# Substitutions in a nanobody against an Acidobacteriota luciferase domain-containing protein

Target sequence: MRNQIQQIQKEVISWNGVTSSPHRFGGIEFRFGDAEIGHLHLGGTLDIPFPISVRKQLLEEGLVEPHHYVPNSGWVTFRAAADNVPRALWLLQLSYLRYALKATRKLEPSGGPRTAALRQVFSELVRLVPRDTEAKEQPA

Starting nanobody: QVQLVESGGALVQPGGSLRLSCAASGFPFSLRIMRWYRQAPGKEREWVAGMMIVTGSTSYEDSVKGRFTISRDDARNTVYLQMNSLKPEDTAVYYCNVALRYDYWGQGTQVTVSS

The site on this luciferase domain-containing protein is largely helical. It includes a stretch from Gln7 to Asn16, another from Pro86 to Leu97, and a partly hydrophobic surface from Ala117 to Asp132. Both chains are numbered sequentially, without an antibody numbering scheme.

Every structure and binding outcome here is a computer prediction, not a measurement. Each trial modifies the best design so far, called the reference. Substitutions are always in the binder.

## Trial 1: S57G and Y104T

Ser57 in CDR2 rests against the target's Trp15, and Tyr104 in CDR3 against its Ala135. With S57G and Y104T, the predicted interface is less stable, so the reference stays. No reliable pose emerges. Both substitutions remove contact surface, and either could be responsible.

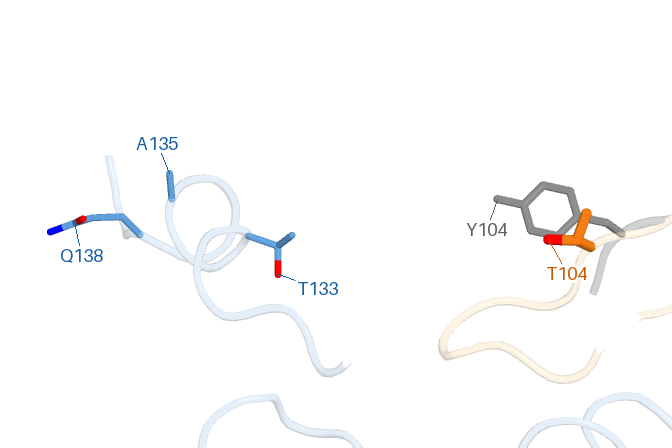
Y104T near target Thr133, Ala135 and Gln138, with the old side chain gray, the new one orange and target residues blue. Throughout, dashed lines are the polar contacts of just the one model drawn; some don't hold up in repeat predictions, and the text doesn't count them.

## Trial 2: M52V

Met52 in CDR2 contacts the target's Trp15, Gln93 and Tyr96. The M52V mutant looks like a step backward in predicted binding and is dropped. Its placement is uncertain, but short, branched valine probably cannot span the surface that flexible methionine reaches.

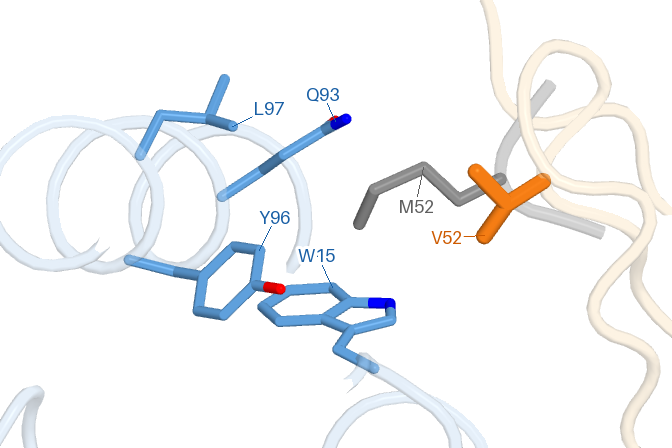
M52V with target Trp15, Gln93, Tyr96 and Leu97.

## Trial 3: I33L and L100P

Ile33 in CDR1 touches target Gln93, while Leu100 in CDR3 touches target Asp132. Swap in I33L and L100P, and the nanobody is expected to bind much more weakly. The discarded variant has no dependable pose. Proline may distort CDR3, though leucine's different branching could also matter.

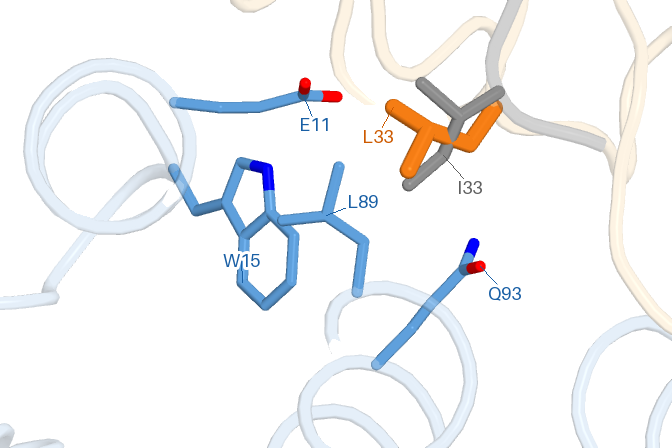
I33L with target Glu11, Trp15, Leu89 and Gln93.

## Trial 4: S59L

Ser59 in CDR2 lies against target Glu11. Against the reference, S59L is predicted to make a far poorer binder, and serine stays. No convincing complex forms. A bulky hydrocarbon plausibly crowds the glutamate and shields its charge from water.

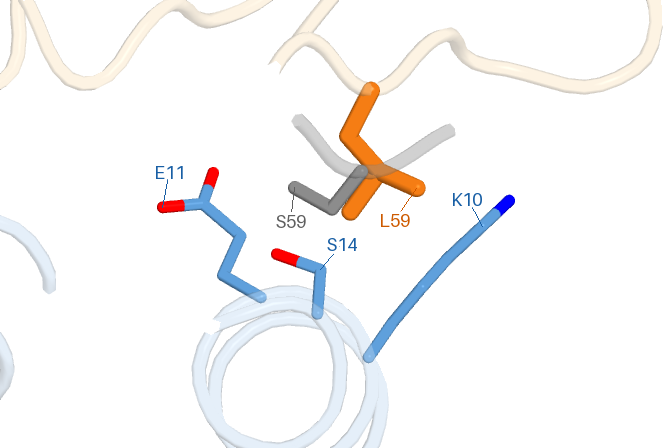
S59L with target Lys10, Glu11 and Ser14.

## Trial 5: I33F and R35Y

Ile33 meets target Gln93. Arg35, also in CDR1, forms a salt bridge with target Glu11 and touches Pro86 and Leu89. With I33F and R35Y, the modelled interaction suffers badly, and neither is kept. The pose is unresolved. Two new rings may overfill the space, and tyrosine cannot replace arginine's charge.

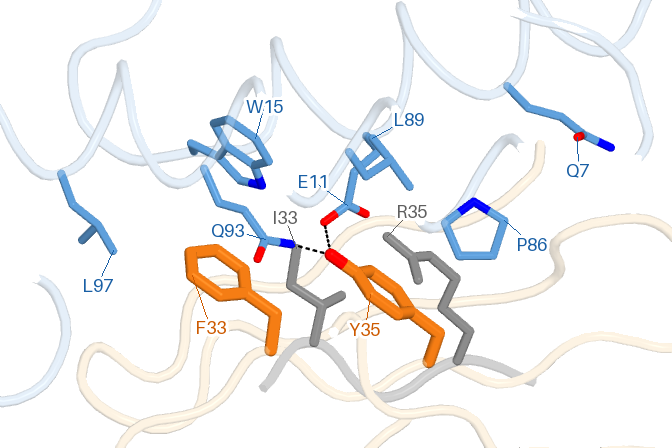
R35Y and I33F with target residues including Glu11, Trp15, Pro86, Leu89 and Gln93.

## Trial 6: L31T and T58D

Leu31 in CDR1 sits against target Val121 and Glu124, and Thr58 in CDR2 makes a backbone hydrogen bond to target Ser14. After L31T and T58D, the predicted interface is more stable, and this variant becomes the reference.

Thr31 retains both contacts, Asp58 only grazes Ser14, and the binder's Arg101 gains a salt bridge with target Glu61. Threonine's methyl and hydroxyl may suit a mixed hydrophobic and acidic patch, but neither substitution can be credited alone.

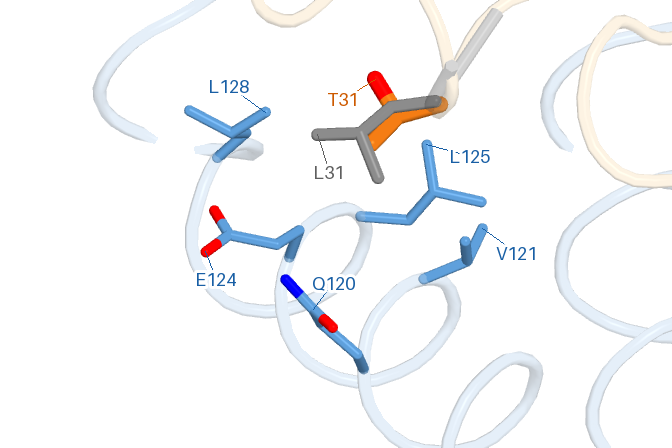
L31T with target Val121, Glu124, Leu125 and Leu128.

## Trial 7: P28R and S59D

Pro28 in CDR1 leans on target Leu128, and Ser59 on target Glu11. The P28R/S59D mutant looks like a long step backward in computed binding and is set aside. No pose is trustworthy. Aspartate may repel Glu11, while losing proline may loosen CDR1. Together with S59L, this suggests that position 59 prefers a small, neutral residue.

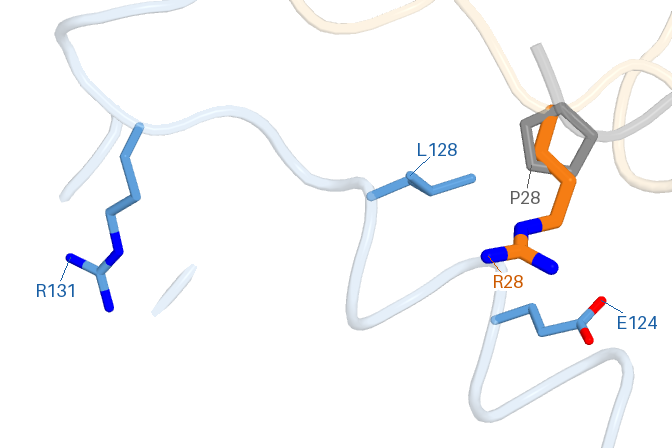
P28R with target Glu124, Leu128 and Arg131.

## Trial 8: R101L and Y104W

Arg101 in CDR3 binds target Glu61 through a salt bridge and a hydrogen bond to its backbone. It also touches Leu63, Asp132 and Thr133 and makes a backbone hydrogen bond to Arg87. Tyr104 touches target Ala135. Swap in R101L and Y104W, and predicted binding ends up much weaker, leaving the reference unchanged.

The variant finds no reliable placement. Leucine cannot reproduce arginine's polar side-chain contacts, a likely cost, although the larger tryptophan may contribute.

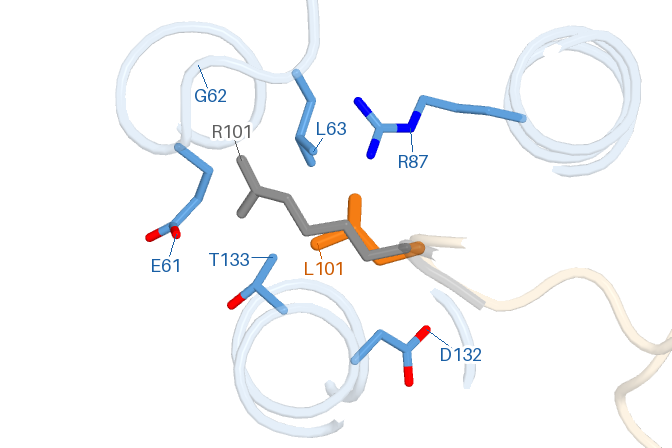
R101L laid onto the reference pose, with target Glu61, Leu63, Arg87, Asp132 and Thr133.

## Trial 9: R32L

Arg32 in CDR1 formed a salt bridge with target Asp132 in the starting design, but now only brushes it, along with Trp90, Leu125 and Leu128. Against the reference, R32L is predicted to give a better binder and is carried forward.

Leu32 itself makes no consistent target contact. Instead, the binder's Phe27 and Leu100 gain contact with target Leu128, and Arg101 with target Arg131, while Arg35 loses Pro86. The benefit seems indirect: removing a long, poorly paired charge may let neighboring residues settle onto the hydrophobic surface.

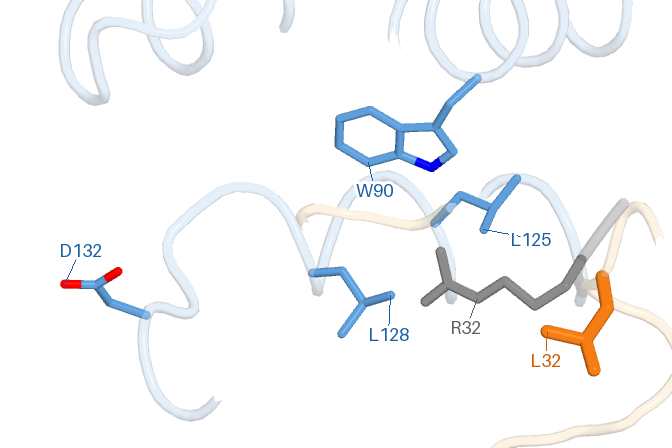
R32L with target Trp90, Leu125, Leu128 and Asp132.

## Trial 10: D103N

Asp103 in CDR3 only skims target Asp83 and Pro86. With D103N, the predicted interaction suffers severely, so aspartate stays. No credible pose remains, and the faint original contacts do not explain the loss. Perhaps the charge supports CDR3's own shape.

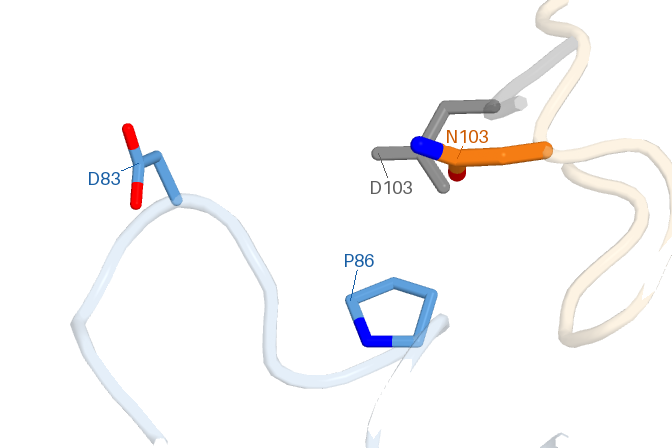
D103N laid onto the reference pose, with target Asp83 and Pro86.

## Trial 11: R35V and R101F

Arg35 pairs with target Glu11 and touches Leu89. Arg101 pairs with target Glu61, contacts Leu63 and Arg131, and has hydrogen bonds involving Arg87 and Val129. After R35V and R101F, the modelled interface is far less stable, and both are dropped.

Val35 scarcely reaches Leu89. Phe101 contacts Leu63, Trp90 and Val129 and retains the backbone bond to Arg87. The binder's Ile33 gains Trp15 and Leu89, while Leu100 loses Leu128. The added hydrophobic contacts apparently cannot compensate for leaving both glutamates without their arginines.

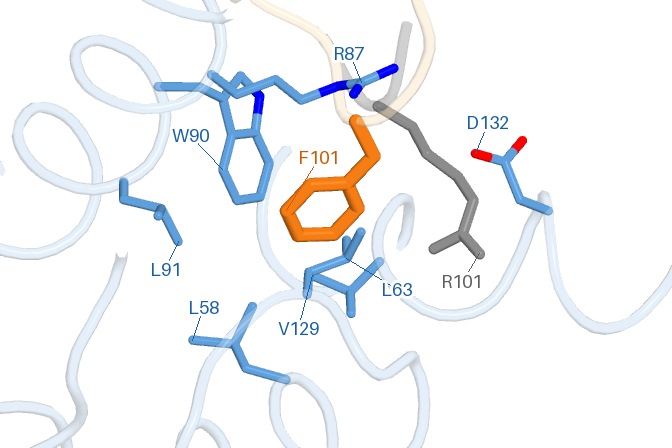
R101F with target Leu63, Arg87, Trp90, Val129 and Asp132.

## Trial 12: D58S and Y104M

Asp58 has only a glancing contact with target Ser14, and Tyr104 now has no persistent target partner. The D58S/Y104M mutant looks like a major setback in predicted binding and is discarded. Its pose is undetermined, and the contacts offer no explanation.

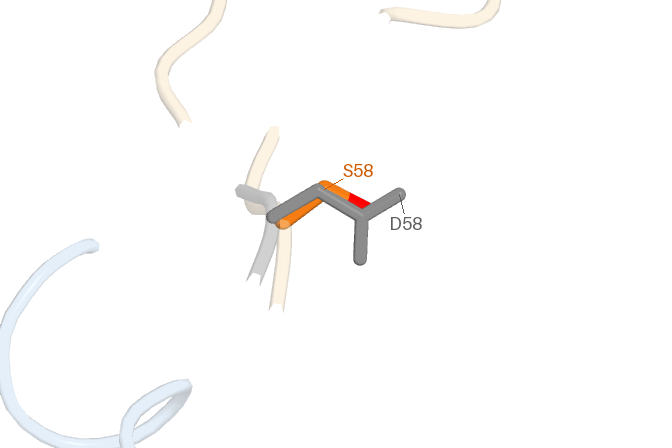
D58S laid onto the reference pose, with no target residue close enough to draw.

## Trial 13: S57G and N97W

Ser57 hydrogen-bonds to the backbone of target Ser14 and rests on Trp15. Asn97 in CDR3 just reaches target Pro86. Swap in S57G and N97W, and the nanobody is expected to bind far more weakly, so the reference stands.

Gly57 only brushes Ser14 through Asn16, while Trp97 presses against Pro86. Despite some new contacts elsewhere, the binder's Trp47 loses its hydrogen bond to Glu11, Phe27 loses Leu128, and Val54 loses Ala117. The missing hydroxyl or the added bulk may unseat the binder.

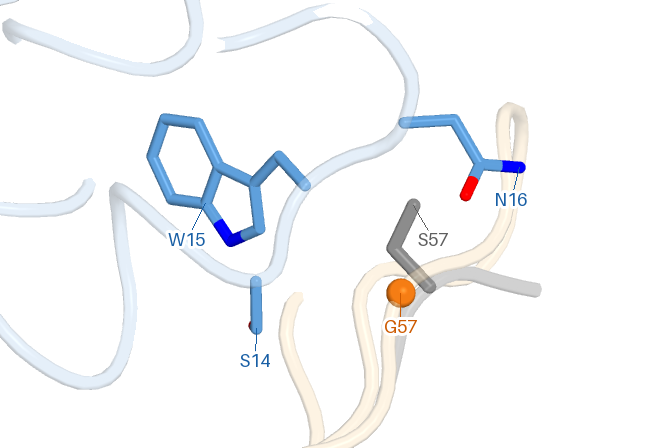
S57G with target Ser14, Trp15 and Asn16.

## Trial 14: F27Y and S57L

Phe27 in CDR1 lies against target Leu128, while Ser57 engages target Ser14 and Trp15. Against the reference, F27Y with S57L is predicted to make a much poorer binder and is not retained.

The pose shifts. Tyr27 only grazes Glu124 and Leu125, and Leu57 contacts Trp15 and Asn16 without the hydrogen bond. Packing also disappears between binder Arg35 and Glu11, Val54 and Leu118, and Leu100 and Leu128. Both glycine and leucine lack serine's hydroxyl, suggesting that it matters, though position 57 is never changed alone.

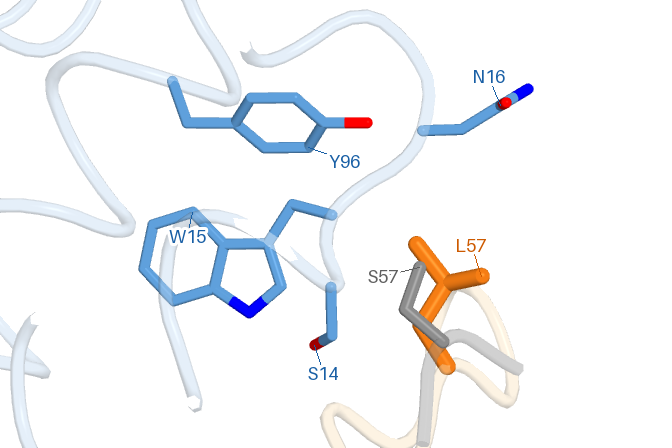
S57L with target Ser14, Trp15, Asn16 and Tyr96.

## Trial 15: R101S and D103L

Arg101 holds its salt bridge to target Glu61 and the surrounding contacts, while Asp103 lightly touches target Asp83 and Pro86. With R101S and D103L, the computed interaction suffers greatly, and both are rejected. No reliable complex emerges. Serine is probably too short to reach Glu61, but losing Asp103 was already costly by itself.

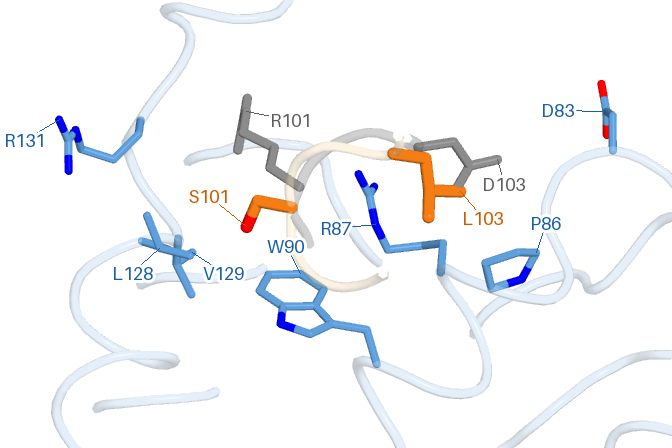
R101S and D103L laid onto the reference pose, with target residues including Asp83, Pro86, Arg87 and Val129.

## Trial 16: V54I and L100I

Val54 in CDR2 contacts target Ala117, Leu118 and Val121. Leu100 touches target Leu128 and makes a backbone hydrogen bond to Arg87. After V54I and L100I, the predicted interface is more stable, making this the new reference.

Ile54 keeps only Val121, and Ile100 keeps Leu128. Elsewhere, binder Thr31 gains a backbone hydrogen bond to Gln93, Arg35 regains Pro86, and Ser57 settles against Ser14. These conservative changes may improve how the loops sit, though their separate effects are unknown.

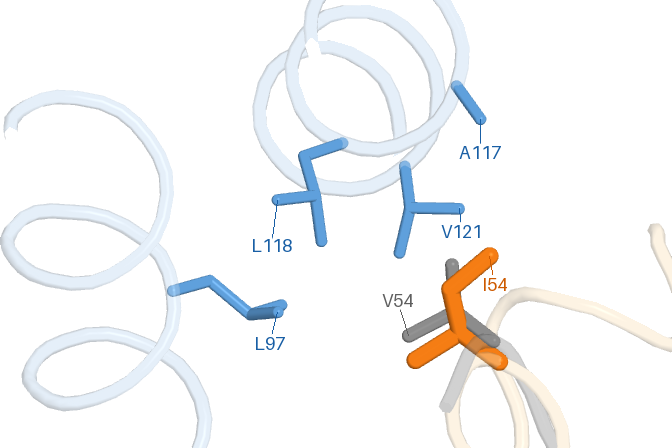
V54I with target Leu97, Ala117, Leu118 and Val121.

## Trial 17: S30R and R35H

Ser30 in CDR1 just brushes target Val121. Arg35 forms its salt bridge with target Glu11 and touches Pro86 and Leu89. The S30R/R35H mutant looks like an improvement in predicted binding, and both substitutions are kept.

Arg30 only skims Ala117 and Val121. His35 hydrogen-bonds to Glu11 and still touches Pro86. Binder Ile33 gains Leu89, Asn97 gains Pro86, and Ile100 adds a backbone hydrogen bond to Trp90, while Arg101 loses packing against Trp90 and Val129. Histidine may suit this spot because it partners Glu11, unlike valine, with less bulk than tyrosine. A salt bridge here appears dispensable, though S30R may share the credit.

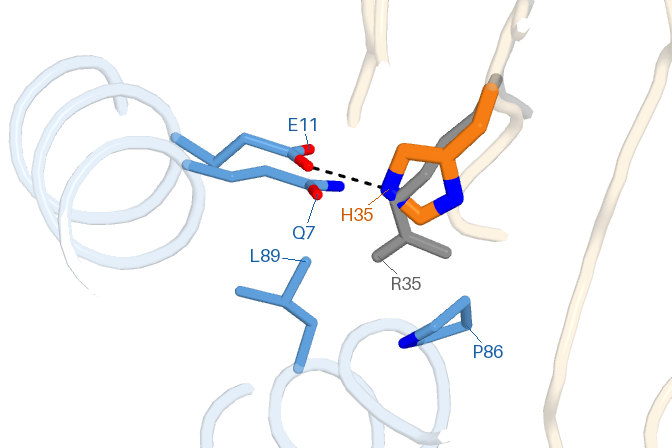
R35H with target Gln7, Glu11, Pro86 and Leu89.

## The resulting design

The best design overall carries S30R, L31T, R32L, R35H, V54I, T58D and L100I. It is predicted to bind far better than the starting nanobody, with a confidently modelled interface.

Final sequence: QVQLVESGGALVQPGGSLRLSCAASGFPFRTLIMHWYRQAPGKEREWVAGMMIITGSDSYEDSVKGRFTISRDDARNTVYLQMNSLKPEDTAVYYCNVAIRYDYWGQGTQVTVSS

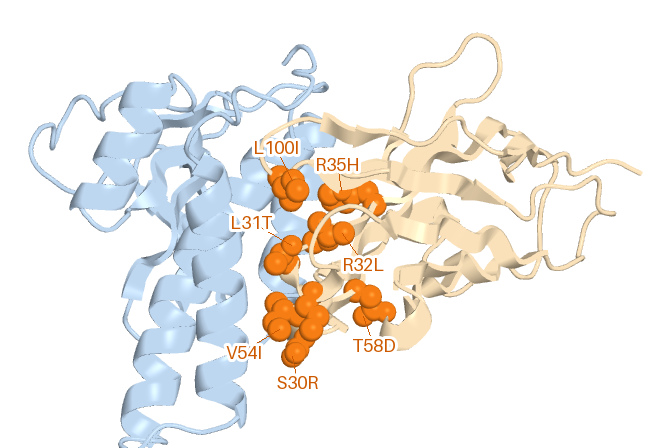
The final complex, with the target pale blue, the binder pale orange and side chains that differ from the start as orange spheres.

## What this target wants from a binder

Around the target's first helix, the predictions favor hydrogen bonds and compact polar residues. Binder His35 and framework Trp47 bond to Glu11, with small, neutral Ser59 alongside. Framework Tyr37 bonds to Gln7, Asp62 pairs with Lys10, and Ser57 engages the backbone of Ser14 and Asn16.

The more hydrophobic surfaces favor fitted nonpolar side chains: long Met52 against target Trp15 and Tyr96, Ile33 against Trp15 and Leu89, Ile54 against Val121, and Phe27 and Ile100 against Leu128. Thr31 suits the border between Val121 and Glu124, and Arg101 supplies a long, positive partner for Glu61.

Single substitutions argue against shortening Met52, putting leucine at 59 or neutralizing Asp103, and they favor leucine over arginine at 32. Paired substitutions suggest, less conclusively, avoiding acid at 59, proline at 100, and replacement of Ser57, Arg101 or Tyr104. Even residues with little target contact can strongly change predicted binding.